Target, a MazF family transcriptional regulator (possibly one domain of it) from a marine sediment metagenome: MELRRGHIISINKKEWQHSKSKPYRPALVVIEGKGEYTIAAPITHVKKRNKYCIEIHSPDDLVEGSLKYKVSYIKVNDTQPISNKSIRKIIGRINQEKIKEVLTILDEILEKKLIK

Starting nanobody, numbered sequentially rather than by an antibody scheme: EVQLVESGGGLVQPGGSLRLSCAASGVTFSDSIMGWFRQAPGKGREFVATHHENEDGVRTNYADSVKGRFTISRDNAGNSVYLQMNSLRAEDTAVYYCLFVYVANLFTPDGPKYWGQGTQVTVSS

Backbone model:
């Protein structure tokens, strides 16, 4: 599986459910994975007021695939390493305009992590 | 193992210029940030400048106290970073430390940051 920035992946997010066979959650690949981990931001349908969350519309903001909900939110502030073993499949890819939005927010987050 | 070697420090008069260099070894070509911090005697380590280059572009950041006087740059291979310091002031006197960090390490609780041993800059008349 060849992951690239902007891919939407389905992951087994155990912290959301008590059973590992239960739902896979979408996430956005932010930094291309090497070895055992990929850096990804969770995607949720629950509206977030946080300036670090980016609204996406399926299918308008996707170049490939789809999301379950017409409107979803990329939680860029919750970007985290995920095990490659928990990735089920690629379910889509966001367009260039959305990638640029994500990178702008990511740069602000990186600045805070590094300077603080 | 990542190793950083700073050079270019020294004694200079107010208004003068210096160029600091930092060469990284033991690195891979991964998404990374390089930069400079400084520490004056009796004070904490202070941010000076950072350089982040990847396929999507270049982003630089500067502390307010050095904006317009200092310029950070990075070579094409991304293994070396430079700090051009112009219009130096007494308040710029400090040990300057080079930083290297893989961006992925900033998203893990124990992600390592790599520091050089420092180079002394002294601005005195």

The site on the target combined a helical stretch, including L103, D107, L110, K113, L114 and I115, with strand residues I31, Y37, I39 and P81 and loop residues such as R5, K34 and T79. All structures and effects were computed, and none was measured experimentally. Each variant was compared with the template, the best design up to that point. Mutations always refer to the nanobody.

## Variant 1: T50->S + A104->S

T50 in CDR2 grazed target L114, and A104 in CDR3 rested on target I39. The pair was predicted to be tolerated. Both serines kept those contacts, suggesting that small polar side chains fitted, and framework N61 gained a hydrogen bond to target D107.

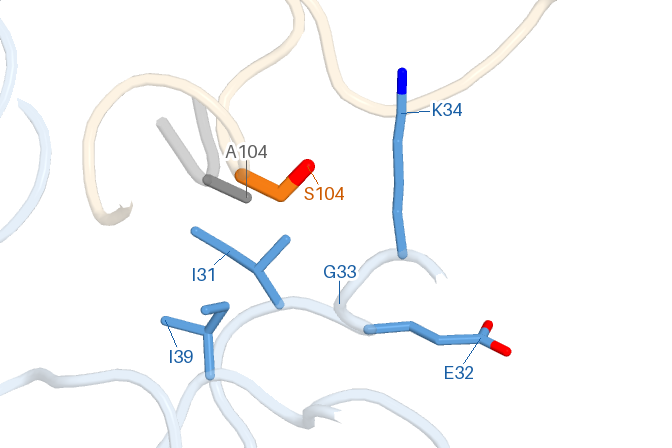
A104->S beside target I31, E32 and I39, with the old side chain gray, the new one orange and the target's residues blue. Throughout, dashed lines are the polar contacts of just the one model drawn; the text follows the consensus of the predictions, so the two can differ.

## Variant 2: R59->H

R59 in CDR2 lay against target D107 and formed a salt bridge with it. With histidine, computed binding stayed level. The packing survived, while this bridge and another between nanobody D56 and target R5 disappeared, so neither seemed essential.

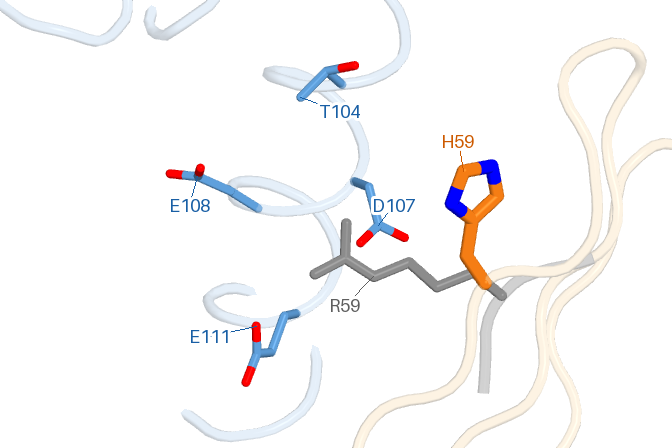
R59->H near target D107 and E111.

## Variant 3: L99->N

L99 in CDR3 packed against target L114. Predicted binding was weaker with asparagine. N99 made no stable contact and the nanobody adopted a different pose, perhaps because a hydrophobic residue was needed to support the base of the loop.

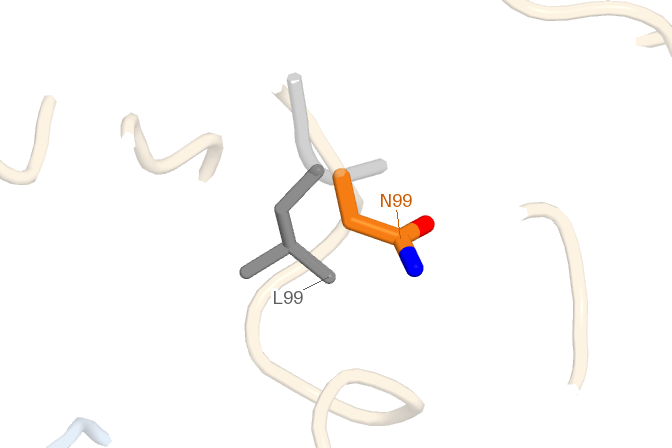
L99->N, with the old nanobody laid onto the new pose and no target residue close enough to draw.

## Variant 4: L99->T + F107->V

Another substitution of L99, the neighbor of target L114, accompanied one of CDR3 F107, which contacted target I31, I39, T79, L106, L110 and K113. The predicted loss was large, and no reliable pose emerged. Valine probably underfilled this mostly hydrophobic pocket, although T99 may have contributed.

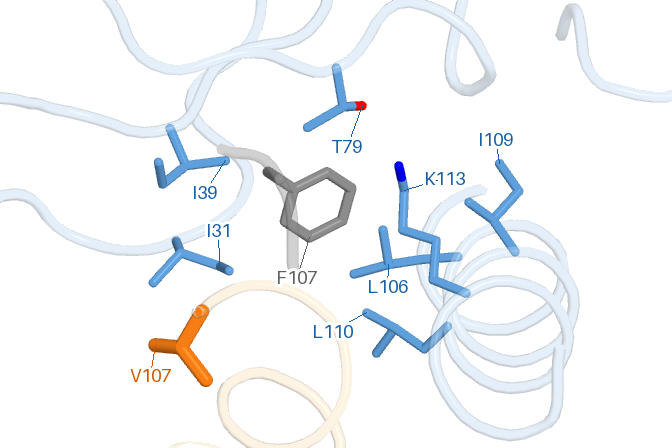
F107->V laid onto the earlier pose, among target I31, I39, L106 and L110.

## Variant 5: A104->W + F107->T

A104 and F107 both touched target I39, with the phenylalanine also reaching the helix. Computed binding went down sharply. The complex could not be modelled with confidence. Small, polar threonine was a plausible cause, but crowding by tryptophan could not be excluded.

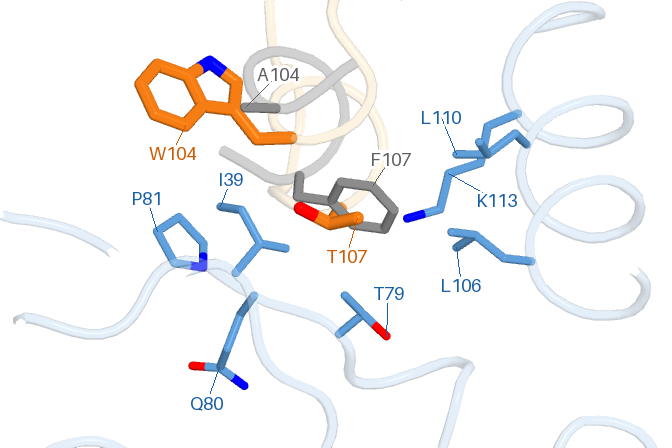
A104->W + F107->T near target I39, T79, P81 and L110.

## Variant 6: T108->L + K113->R

In CDR3, T108 sat against target P81, while the nanobody's K113 only brushed the target's K113 and L114. This combination was predicted to be advantageous and became the template. L108 still packed on P81, and R113 hydrogen-bonded to the backbone of target K113 and L114, although the D56 bridge to target R5 was lost. Leucine may have suited the nonpolar proline ring, and arginine the exposed carbonyls at the helix end, but their contributions were not separated.

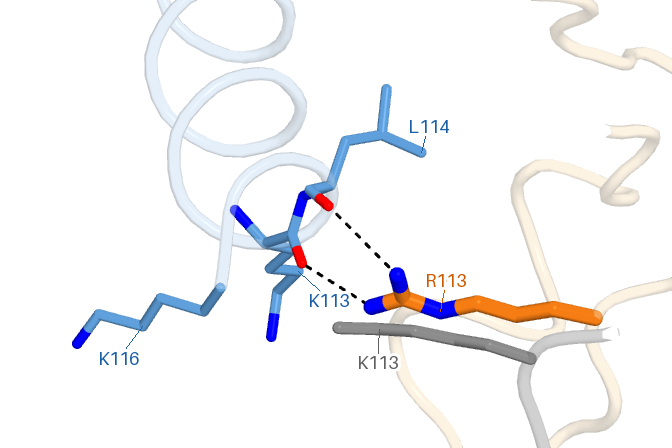
K113->R beside target K113, L114 and K116.

## Variant 7: S30->P + A104->R

S30 in CDR1 skimmed target K34, and A104 now lightly touched target I31, E32, G33 and I39. Predicted binding hardly moved, so the template was kept. P30 had no lasting contact, whereas R104 packed on target I31 and hydrogen-bonded to the backbone of E32 and Y37. There was apparently room for a long, flexible side chain.

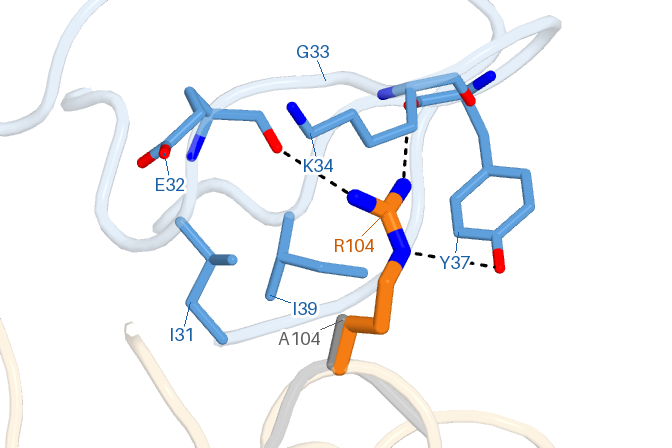
A104->R near target I31, E32 and Y37.

## Variant 8: T28->V + F107->Y

T28 in CDR1 made marginal contact with target K34, while F107 occupied the pocket between helix and strands. The variant was far inferior by the score. V28 lost its contact, and Y107 kept the pocket contacts except target L106. The D56 bridge to target R5 returned. Burying a hydroxyl among hydrophobic residues was the likelier cost, though neither mutation was tested alone.

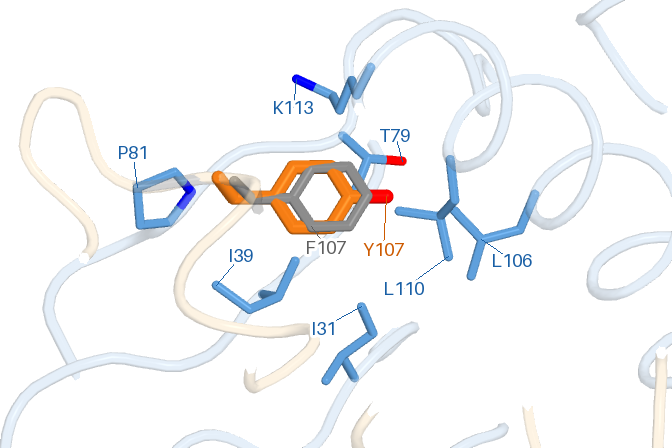
F107->Y among target I31, I39, T79, L106 and L110.

## Variant 9: I33->A

I33 in CDR1 leaned on target L114. Computed binding went up with alanine, and the mutation was carried forward. A33 still met L114, while nanobody T50 now packed on that residue and framework F37 on target I115. Removing bulk probably let the helix settle closer to the nanobody.

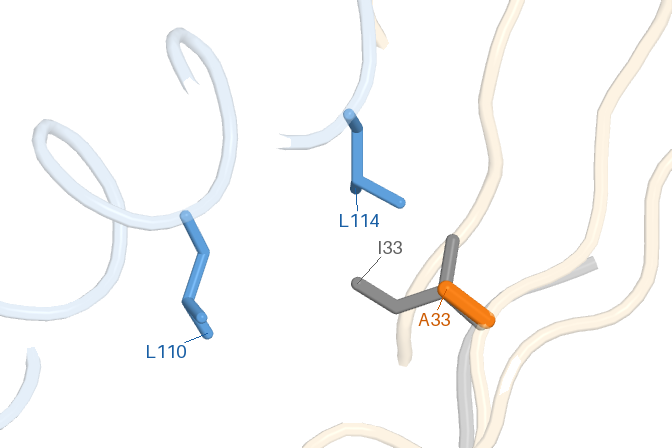
I33->A beside target L110 and L114.

## Variant 10: Y102->R + N105->L

Within CDR3, Y102 had no persistent target contact and N105 grazed target Y37. Together the mutations were predicted to be severely damaging. Their own contacts were essentially unchanged, but nanobody D31, N54 and E55 lost interactions with target R5, D107 and L103, respectively. Repulsion between R102 and target K34 was conceivable, though the local contacts did not explain the loss.

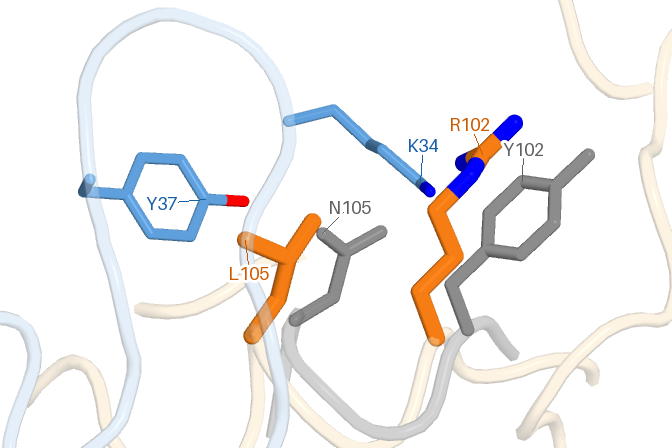
Y102->R + N105->L near target K34 and Y37.

## Variant 11: H52->R

H52 in CDR2 lay just within reach of target D107 and L110. Arginine brought neither a predicted gain nor a loss. It packed on both residues and formed a salt bridge with D107, but nanobody D56 left target L103, possibly offsetting the benefit.

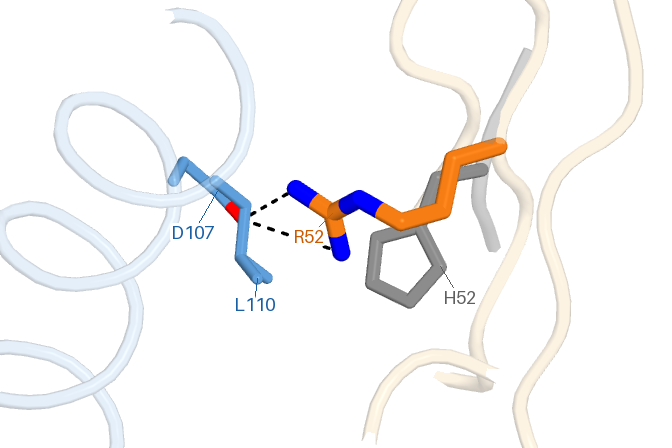
H52->R beside target D107 and L110.

## Variant 12: L99->G + A104->P

In this template, L99 touched target L114 only lightly, as A104 did target I31, Y37 and I39. Predicted binding was much weaker. The pose changed, leaving G99 without steady contact and P104 only brushing target I31. Either glycine's flexibility or proline's constraint could have distorted CDR3.

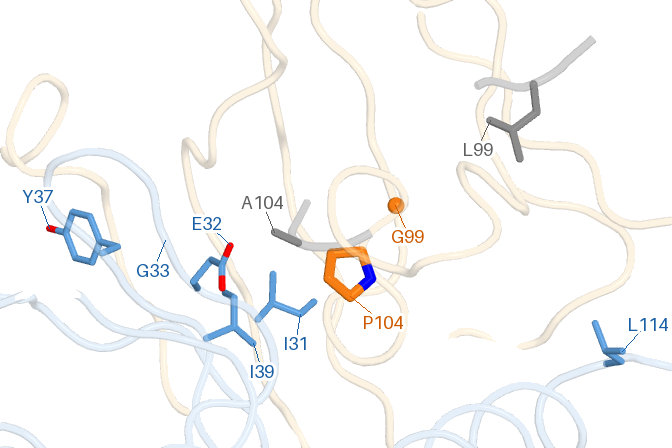
L99->G + A104->P with target I31, Y37, I39 and L114.

## Variant 13: S30->G

S30 by now had no consistent partner on the target. Glycine left computed binding about the same. G30 grazed target K34, and nanobody F29 gained a backbone hydrogen bond to that lysine, apparently too peripheral to matter.

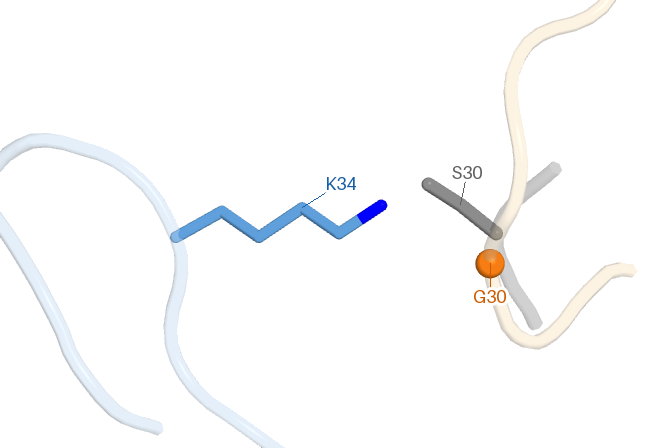
S30->G near target K34.

## Variant 14: D31->E + N105->D

D31 in CDR1 formed a salt bridge with target R5, and N105 sat loosely beside target Y37. The result was a predicted gain, making this the new template. E31 kept the bridge, D105 paired with target K34 and hydrogen-bonded to Y37, and nanobody Y102 now packed on K34. Acidic side chains plausibly suited this basic edge, although neither could be credited individually.

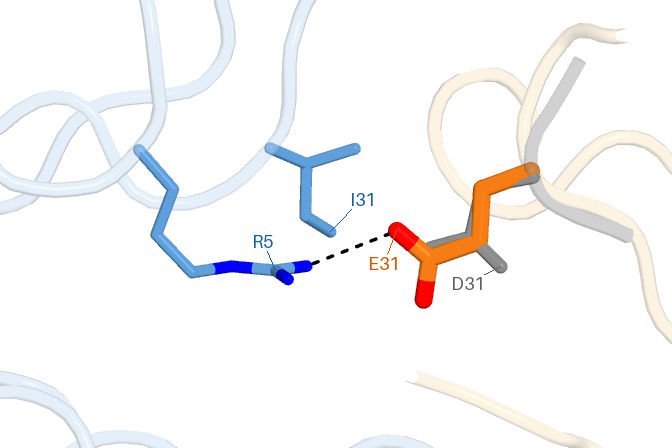
D31->E beside target R5 and I31.

## Variant 15: L99->I + D105->N

L99 remained in slight contact with target L114, while D105 engaged target K34 and Y37. The variant was roughly equal by the score, and the template stood. N105 kept the hydrogen bond to Y37 without the salt bridge, which therefore seemed dispensable. I99 had no steady contact, suggesting that hydrophobic bulk here mattered more for supporting the loop than for touching the target.

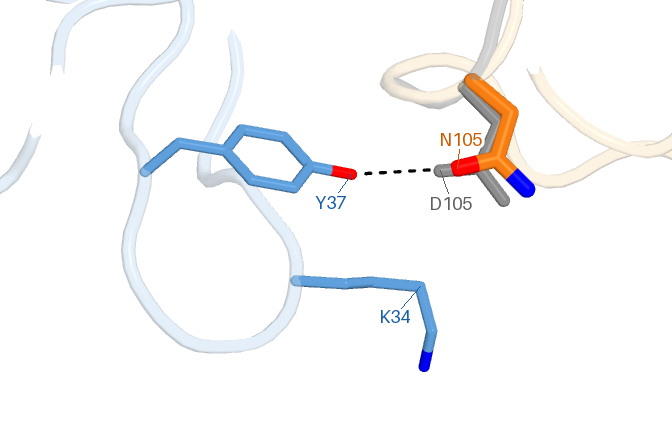
D105->N beside target K34 and Y37.

## The resulting design

The best design was variant 14, carrying D31->E + I33->A + N105->D + T108->L + K113->R. Its interface was modelled with confidence, and its predicted binding was far stronger than at the start.

Final sequence: EVQLVESGGGLVQPGGSLRLSCAASGVTFSESAMGWFRQAPGKGREFVATHHENEDGVRTNYADSVKGRFTISRDNAGNSVYLQMNSLRAEDTAVYYCLFVYVADLFLPDGPRYWGQGTQVTVSS

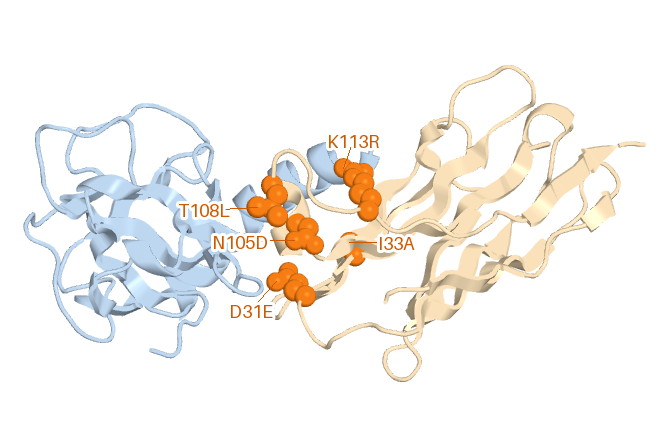
The final complex, with the target pale blue, the nanobody pale orange and the side chains that differ from the start as orange spheres.

## What the target favors

The predictions favored a hydrophobic center, with nanobody F107 between target I31, I39 and L110, flanked by V103 and L106. Every variant that replaced F107 fared much worse, though each carried a second mutation. Position 99 appeared to need leucine or isoleucine. A small residue was favored at 33, where it accompanied packing of T50 on target L114 and F37 on target I115.

Around this center, the predictions favored L108 on target P81 together with R113 at the helix end, and E31 facing target R5 together with aspartate or asparagine at 105 beside target Y37. Adding or removing a salt bridge to target D107 made little difference, and positions 30 and 104 accepted some variety. The changes to avoid were smaller or hydroxyl-bearing residues at 107, polar residues or glycine at 99, and R102 combined with L105. Tryptophan and proline at 104 remained suspect, having appeared only in pairs with large predicted losses.